The target was a Knr4/Smi1-like domain-containing protein from Pseudomonadota.

Target sequence: MLDRKTLASRFTLNSAAQLQDIADIQSRISFVLPRAYMDFLSICNGLRASGGLALHEIGALLGRNEDYDVPVLLPDHFMIGDDSGGQAILIDRAGRLFEVGMGVMSPDGLELSADSLEDLLIDKQGLTLSERSD

Starting minibinder sequence: MKKKKMFEFLQRLFKIFKKIVKKFVKELISQGITEEEVHEIRHKLYPDFFKLMKKLIKKEEKEEEKQ

A model of the two together, with the target as the first chain:
């Protein structure tokens, strides 16, 4: 279970998203956001790690997904952040996290990063794939 | 074979671009640009690179249709 106190000890958090903003973004996209991601937004509207991980605030989500044609190129994923080094962070409908190169954006380039946001942020300490290869 | 060669080419271009962005960001930080400002700069650079890659893919697709 993610909670704001635990996340604040490791990450720089934005304020929690308003429930109306979460409903508004869901109404504007055909991708059904996983419950775990909506719960995360109700705790914080994005966050940054001291390393490369950045999870974007709601106001940026549509623009970022449009910038990379995610609904067309990766219709089973939704971009929710990046690694500050050219990898997009995406979530699927099951709540699994993936990375893909922003310059490529192809299913062939998708790599599973974590099984859930709790796995990514707690068990994997918010480390991106390149940060774990050490 | 043509699609595999294009994919490998785009991956090589992307690796080069990431190295250029990394050097650029190091210089900005050395000049006192904040991490927040650097974050915003990255979000301008990567979408523009992606748009260029899409143009290269579309150009190759048009040349294949003529053949």
């Amino acid at each position: 279970m993610l909670d704001r106190k635990t996340l604040a000890s490791r990450f720089t958090l934005n304020s929690a998203a308003q429930l109306q903003d979460i409903a508004d973004i869901q109404s504007r996209i055909s991708f059904v956001l996983p419950r775990a991601y909506m719960d995360f937004l109700s705790i914080c509207n994005g966050l940054r790690a001291s390393g490369g991980l950045a999870l974007h605030e709601i106001g940026a989500l549509l623009g970022r997904n449009e910038d990379y044609d995610v609904p067309v190129l990766l219709p089973d994923h939704f971009m929710i952040g990046d690694d500050s080094g050219g990898q997009a962070i995406l979530i699927d409908r099951a709540g699994r996290l993936f990375e893909v190169g922003m310059g490529v954006m192809s299913p062939d380039g998708l790599e599973l990063s974590a099984d859930s946001l709790e796995d990514l942020l707690i068990d994997k300490q918010g480390l991106t794939l390149s940060e774990r290869s050490d | 074979m043509k699609k595999k060669k294009m994919f490998e080419f785009l991956q090589r271009l992307f690796k080069i671009f990431k190295k250029i962005v990394k050097k650029f960001v190091k210089e900005l930080i050395s000049q006192g640009i904040t991490e927040e400002e650097v974050h915003e700069i990255r979000h301008k650079l990567y979408p523009d690179f992606f748009k260029l890659m899409k143009k290269l893919i579309k150009k190759e697709e048009k040349e294949e249709e003529k053949q």

All structures and binding effects described here, however plausible, were computed rather than measured.

The first variant changed binder phenylalanine 14 to leucine, phenylalanine 49 to valine and lysine 54 to arginine. Phe14 had rested on target Gly86 and Gly101 through Gly103, Phe49 had covered Gly103, and Lys54 had formed a salt bridge with target Asp69. The variant underperformed the starting design in silico and was dropped. It could not be placed reliably on the target, so no contacts explain the loss, although shrinking two aromatic side chains may have loosened the fit.

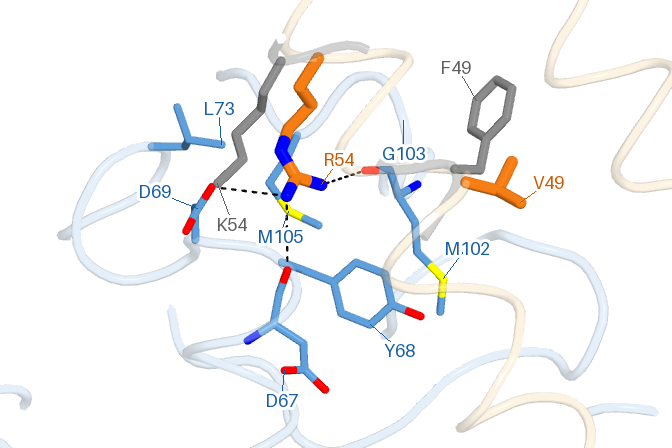
Lysine 54 to arginine and phenylalanine 49 to valine, with old side chains in gray, new ones in orange, and target residues, including Asp69 and Gly103, in blue. Throughout, dashed lines are the polar contacts of just the one model drawn; the discussion ignores those that don't recur across predictions.

In the binder's second helix, tyrosine 46 was changed to phenylalanine and proline 47 to leucine. The tyrosine had contacted target Tyr68, Gly86 and Met102, and the proline Asp67 and Tyr68. Computed binding went up, making this the running best. Phe46 lay against target Gly85 and Gly86, while Leu47 kept the proline's partners and added a backbone hydrogen bond to Tyr68. Replacing proline frees a backbone amide and may have steadied the helix, but either edit could have produced the gain.

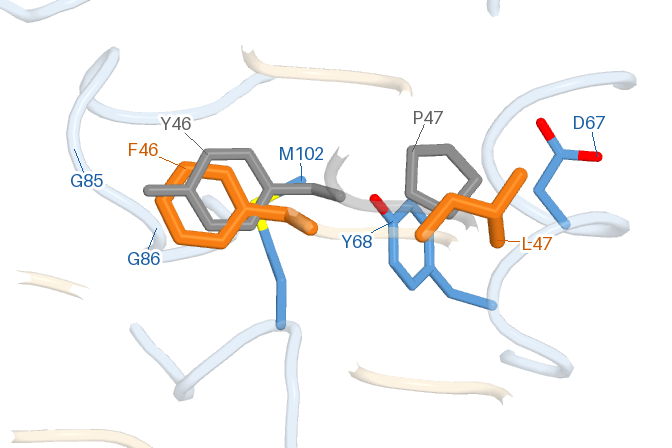
Tyrosine 46 to phenylalanine and proline 47 to leucine, with target Asp67, Tyr68, Gly85, Gly86 and Met102.

Lysine 18, a first-helix residue hydrogen-bonded to target Gln87, was changed to glutamine. Computed binding held level, and the edit was not kept. Gln18 preserved that bond and added one to the backbone of target Gly85, apparently without net benefit.

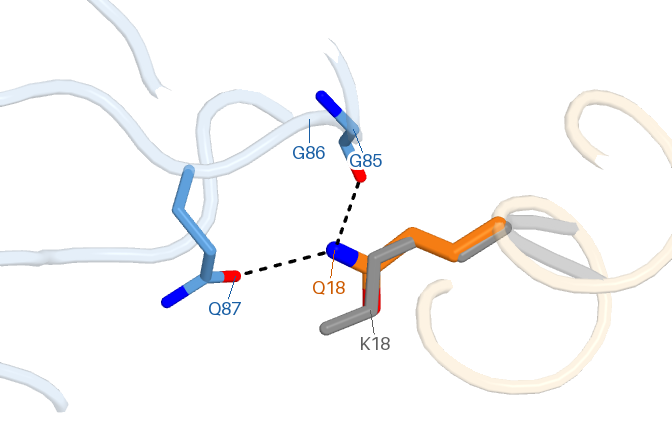
Lysine 18 to glutamine, beside target Gly85, Gly86 and Gln87.

Binder arginine 42, which leaned on target Ser84 and hydrogen-bonded to its backbone, was changed to lysine. The variant performed about as well as the running best in silico, and arginine stayed. Lys42 retained only the hydrogen bond, suggesting that the arginine's packing mattered little.

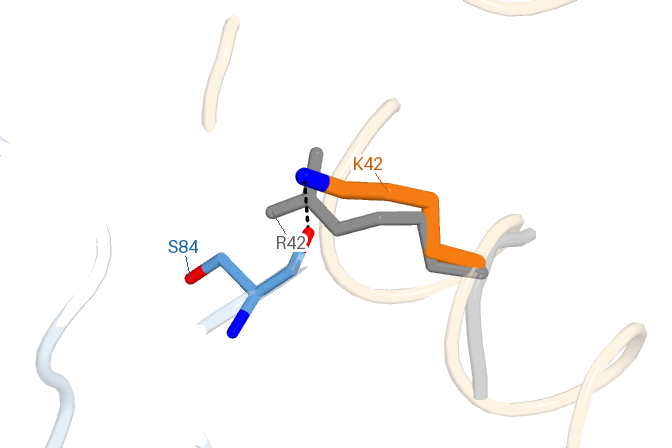
Arginine 42 to lysine, beside target Ser84.

Three first-helix edits came together: glutamine 11 to valine, phenylalanine 14 to asparagine and lysine 18 to glutamine. Gln11 had grazed target Val104 and Gly109, Phe14 had covered Gly86 and Gly101 through Val104, and Lys18 had bonded to Gln87. The variant outperformed the running best in silico and replaced it. Val11 only brushed target Val104, but Asn14 hydrogen-bonded to the backbone of target Gly103, and Gln18 to Gln87 and the Gly86 backbone. Binder Met53 also settled against Gly103. Glycines leave their backbone accessible, which plausibly suits amide side chains. Since Gln18 alone had been neutral, the gain probably required at least one of the other edits.

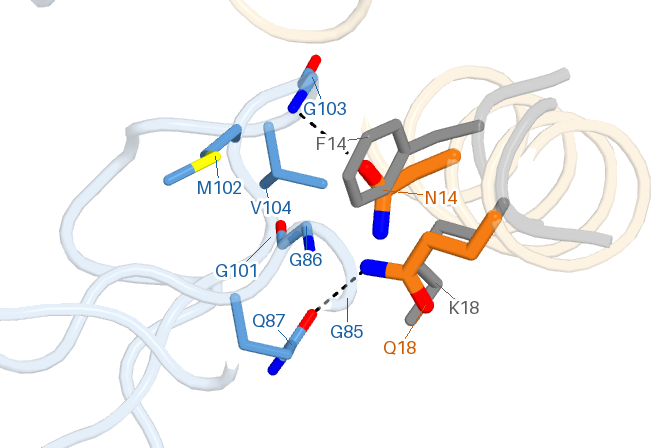
Phenylalanine 14 to asparagine and lysine 18 to glutamine, with target Gly85 through Gln87 and Gly101 through Val104.

Histidine 43, in the second helix, was changed to glutamine. It had lain against target Arg64 and hydrogen-bonded to it. Computed binding went up, and the edit was carried forward. Gln43 made only glancing contact with target Arg64 and Tyr68, so the contacts do not explain the improvement.

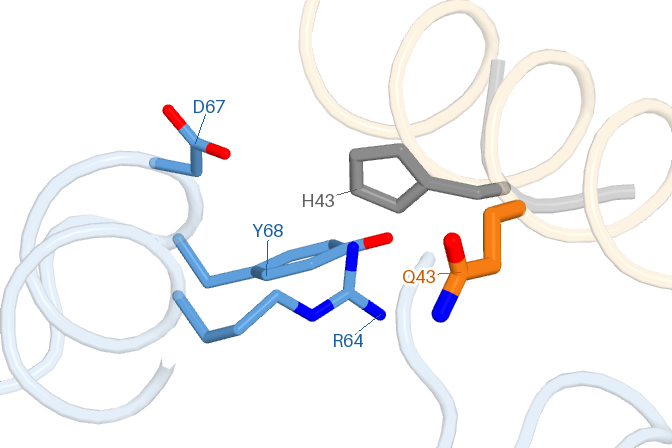
Histidine 43 to glutamine, near target Arg64, Asp67 and Tyr68.

The next variant changed binder phenylalanine 46 to tryptophan and phenylalanine 49 to leucine. The former had sat on target Gly85, Gly86 and Met102, the latter on Gly103. It underperformed in silico and was set aside. Trp46 kept the same partners, but Leu49 scarcely reached Gly103, and binder Gln18 lost its bond to the Gly86 backbone. The larger ring may have displaced the first helix, or leucine may have covered the glycine less well than a flat ring.

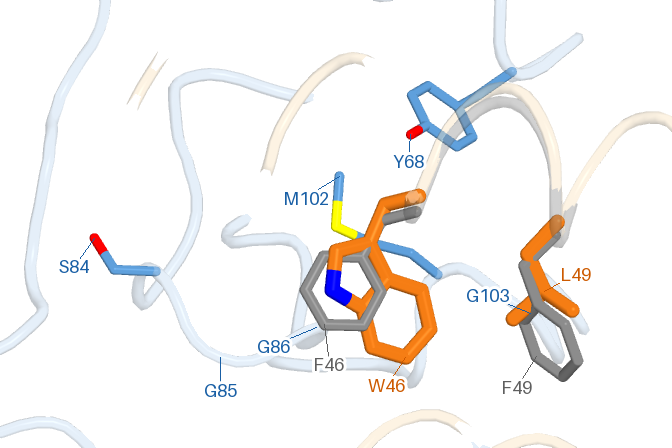
Phenylalanine 46 to tryptophan and phenylalanine 49 to leucine, with target Gly85, Gly86, Met102 and Gly103.

Binder phenylalanine 7 was changed to lysine, asparagine 14 to glutamine and arginine 42 to threonine. Phe7 had contacted target Val104, Asp108 and Gly109; Asn14 had met Gly101, Gly103 and Val104; and Arg42 had held Ser84, close to the like charge of target Arg48. Computed binding was essentially unchanged, and none of the edits was kept. Lys7 formed a salt bridge with Asp108, Gln14 bonded to the target backbone at Gly86 and Gly103, and Thr42 largely released Ser84. Gains and losses may have cancelled.

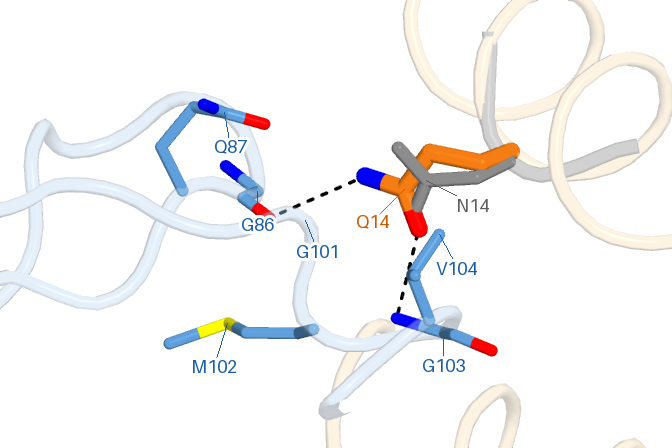
Asparagine 14 to glutamine, with target Gly86, Gln87 and Gly101 through Val104.

Binder histidine 39, hydrogen-bonded to target Arg48, was changed to tyrosine. The variant was on a par with the running best in silico and was not adopted. Tyr39 lay against target Arg48 and Ala54 and bonded to Asp82, while binder Gln43 gained bonds to target Arg64 and Asp82. These polar contacts may only have repaid the cost of displacing water.

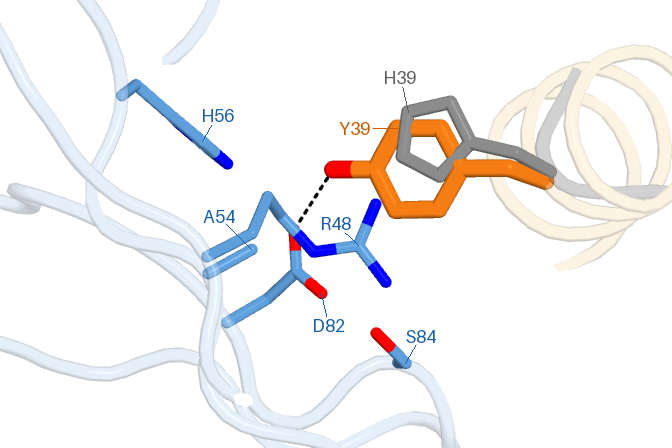
Histidine 39 to tyrosine, near target Arg48, Ala54 and Asp82.

Histidine 39 to tyrosine was then combined with phenylalanine 24 to isoleucine and glutamine 43 to asparagine. His39 had bonded to target Arg48, Phe24 had no lasting target contact, and Gln43 had skimmed Arg64 and Tyr68. Computed binding again held level, leaving the running best in place. Tyr39 repeated its contacts, Ile24 stayed off the target and Asn43 touched it only lightly, suggesting a tolerant region.

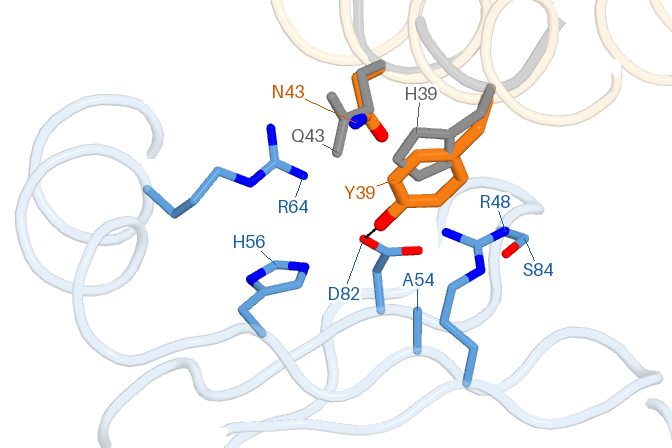
Histidine 39 to tyrosine and glutamine 43 to asparagine, with target Arg48, Ala54, Arg64 and Asp82.

Binder phenylalanine 7, lying across target Val104, Asp108 and Gly109, was changed to leucine. This made no appreciable difference in silico, and phenylalanine remained. Leu7 kept only Asp108, but binder Leu10 now met Val104, perhaps compensating for the missing ring.

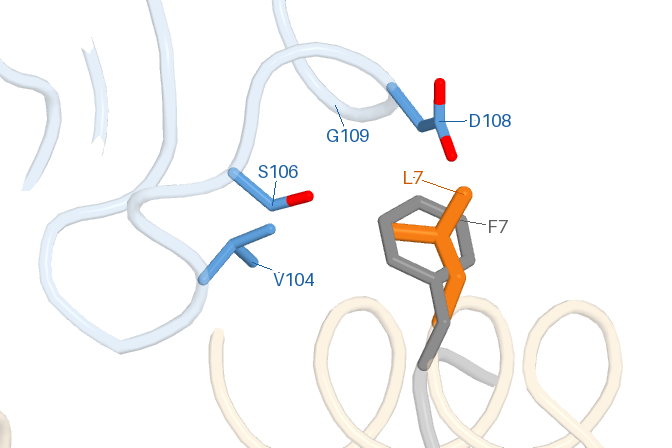
Phenylalanine 7 to leucine, with target Val104, Ser106, Asp108 and Gly109.

Phenylalanine 7 to tryptophan was paired with phenylalanine 50 to methionine. Phe7 had the partners just described, while Phe50, in the second helix, had nestled among target Asp67, Tyr68, Leu73, Met102 and Met105. Computed binding went down sharply, and the pair was discarded. Trp7 kept its partners and added target Ser106, whereas Met50 lost Asp67 and Leu73, and binder Leu47 lost its bond to Tyr68. Poorer filling of this largely hydrophobic patch seems the likelier cause, though neither edit was tested alone.

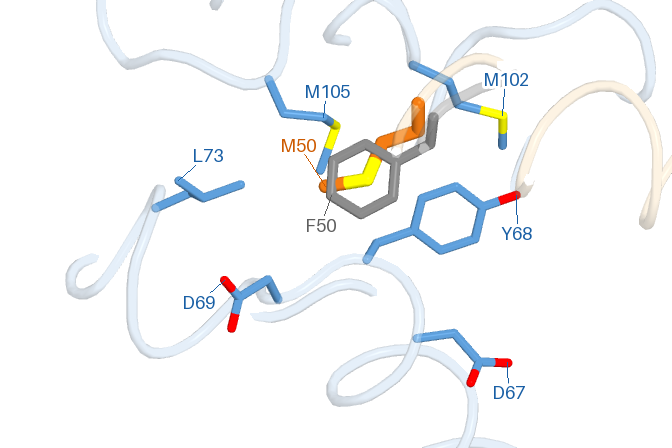
Phenylalanine 50 to methionine, among target Asp67, Tyr68, Leu73, Met102 and Met105.

Another variant changed binder phenylalanine 46 to valine and lysine 54 to leucine. The ring had covered target Gly85, Gly86 and Met102, and the lysine had paired with Asp69. It underperformed by a wide margin in silico and was dropped. Val46 touched target Tyr68 in place of Gly85, and Leu54 made no stable contact. A short, branched side chain probably covered the glycine loop poorly, although the lost salt bridge could also have mattered.

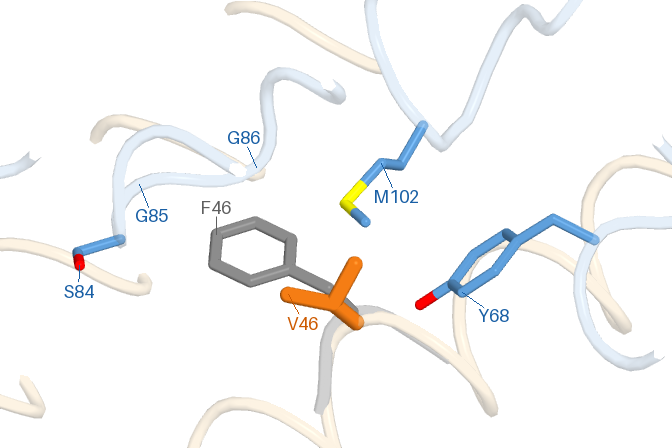
Phenylalanine 46 to valine, with target Tyr68, Gly85, Gly86 and Met102.

Binder leucine 10 was changed to valine, glutamate 40 to aspartate and lysine 54 to glutamine. Leu10 had grazed target Gly103 and Val104, Glu40 had no persistent target partner, and Lys54 had bridged to Asp69. Computed binding went up, and all three edits entered the running best. Val10 fitted against Val104, Asp40 remained off the target, and Gln54 brushed target Leu73 and Val104. The salt bridge thus appeared dispensable, which points to Val46 in the preceding loss. Closer packing at position 10 may have helped, but its effect was not isolated.

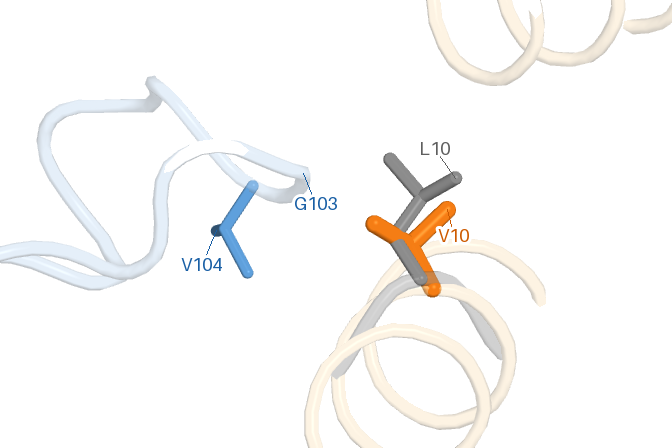
Leucine 10 to valine, beside target Gly103 and Val104.

Next came asparagine 14 to threonine, phenylalanine 50 to glutamate and glutamine 54 to threonine. Asn14 had bonded to the target's Gly103 backbone, Phe50 had occupied the patch of Tyr68, Leu73, Met102 and Met105, and Gln54 had skimmed Leu73 and Val104. The variant badly underperformed in silico and was rejected. No dependable bound structure emerged. Placing a charge against hydrophobic residues was probably costly, and threonine may also have missed the backbone bond.

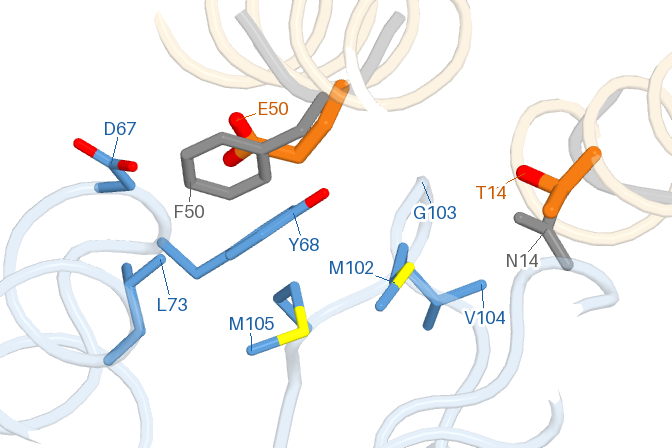
Phenylalanine 50 to glutamate and asparagine 14 to threonine, overlaid on the earlier design's pose, with target Tyr68, Leu73 and Met102 through Met105.

Binder phenylalanine 7 was changed to methionine, phenylalanine 46 to tyrosine and phenylalanine 49 to lysine. On the target, the first had touched Val104, Asp108 and Gly109, the second Gly85, Gly86 and Met102, and the third Gly103. Computed binding went down steeply, so all three rings stayed. Met7 shifted to target Ser106, Tyr46 added a bond to the Gly85 backbone, and Lys49 hardly met Gly103, which binder Met53 also left. Because position 7 had tolerated other residues, uncovering Gly103 or burying a hydroxyl at position 46 seems the likelier cause.

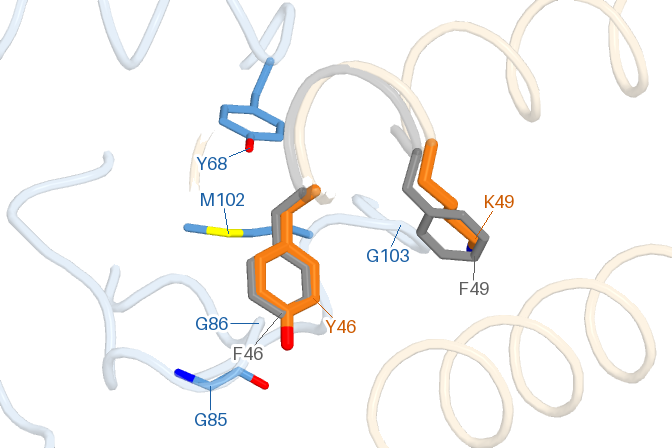
Phenylalanine 46 to tyrosine and phenylalanine 49 to lysine, with target Gly85, Gly86, Met102 and Gly103.

Arginine 42 to lysine recurred on the newer running best, where the arginine still lay against target Ser84 and bonded to its backbone. Computed binding scarcely moved, and the edit was not retained. As before, Lys42 kept just the hydrogen bond.

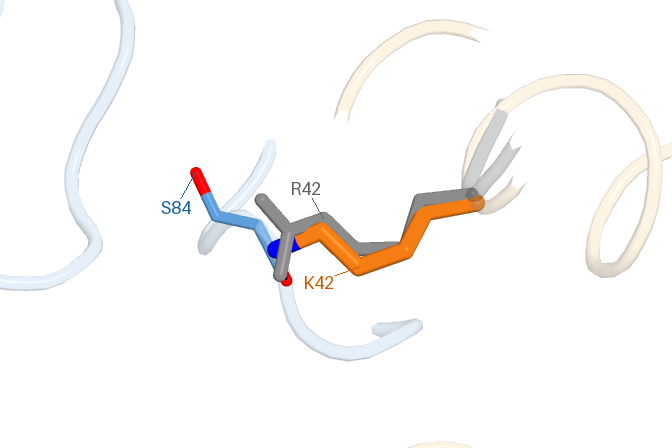
Arginine 42 to lysine, next to target Ser84.

Binder phenylalanine 46 was changed to methionine and phenylalanine 50 to leucine. Phe46 had covered target Gly85, Gly86 and Met102, and Phe50 the adjoining hydrophobic patch. This variant greatly underperformed in silico and was not kept. Its placement was too uncertain to assign contacts, but the result suggests that hydrophobicity alone could not replace the size and flatness of both rings.

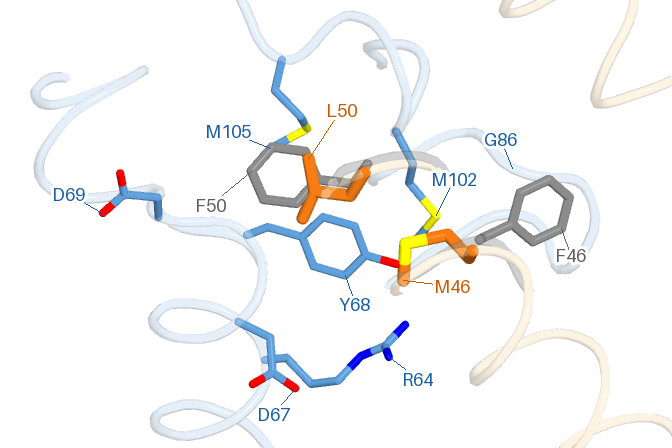
Phenylalanine 50 to leucine and phenylalanine 46 to methionine, overlaid on the earlier design's pose, with target Tyr68, Gly86, Met102 and Met105.

The best design overall carried Val10, Val11, Asn14, Gln18, Asp40, Gln43, Phe46, Leu47 and Gln54. It far outperformed the starting design in silico, and its interface was predicted with confidence.

Final sequence: MKKKKMFEFVVRLNKIFQKIVKKFVKELISQGITEEEVHDIRQKLFLDFFKLMQKLIKKEEKEEEKQ

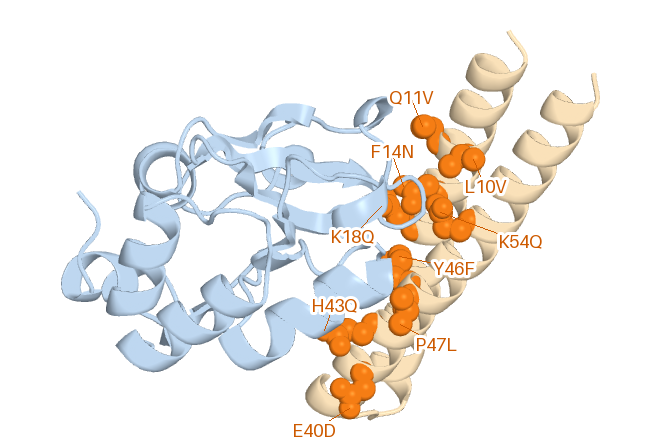
The final complex, with the target in pale blue, the binder in pale orange and side chains that differ from the start as orange spheres.

Against this target, the predictions favored three phenylalanines on the binder's second helix: Phe46 on target Gly85, Gly86 and Met102, Phe49 over Gly103, and Phe50 among Tyr68, Leu73, Met102 and Met105. Beside them, binder Leu47 supplied packing and a backbone hydrogen bond to target Tyr68. On the first helix, the favored combination placed amides at positions 14 and 18, bonded to the target's glycine backbones, and small hydrophobic residues at 10 and 11, against target Val104. Glutamine was preferred to histidine at 43. Binder positions 7, 39 and 42 were more permissive, the salt bridge from 54 was not required, and extra hydrogen bonds did not reliably raise computed binding. Above all, the predictions argued against replacing the three central phenylalanines with aliphatic, charged or larger aromatic side chains. Every variant that did so underperformed in silico, although each carried more than one edit.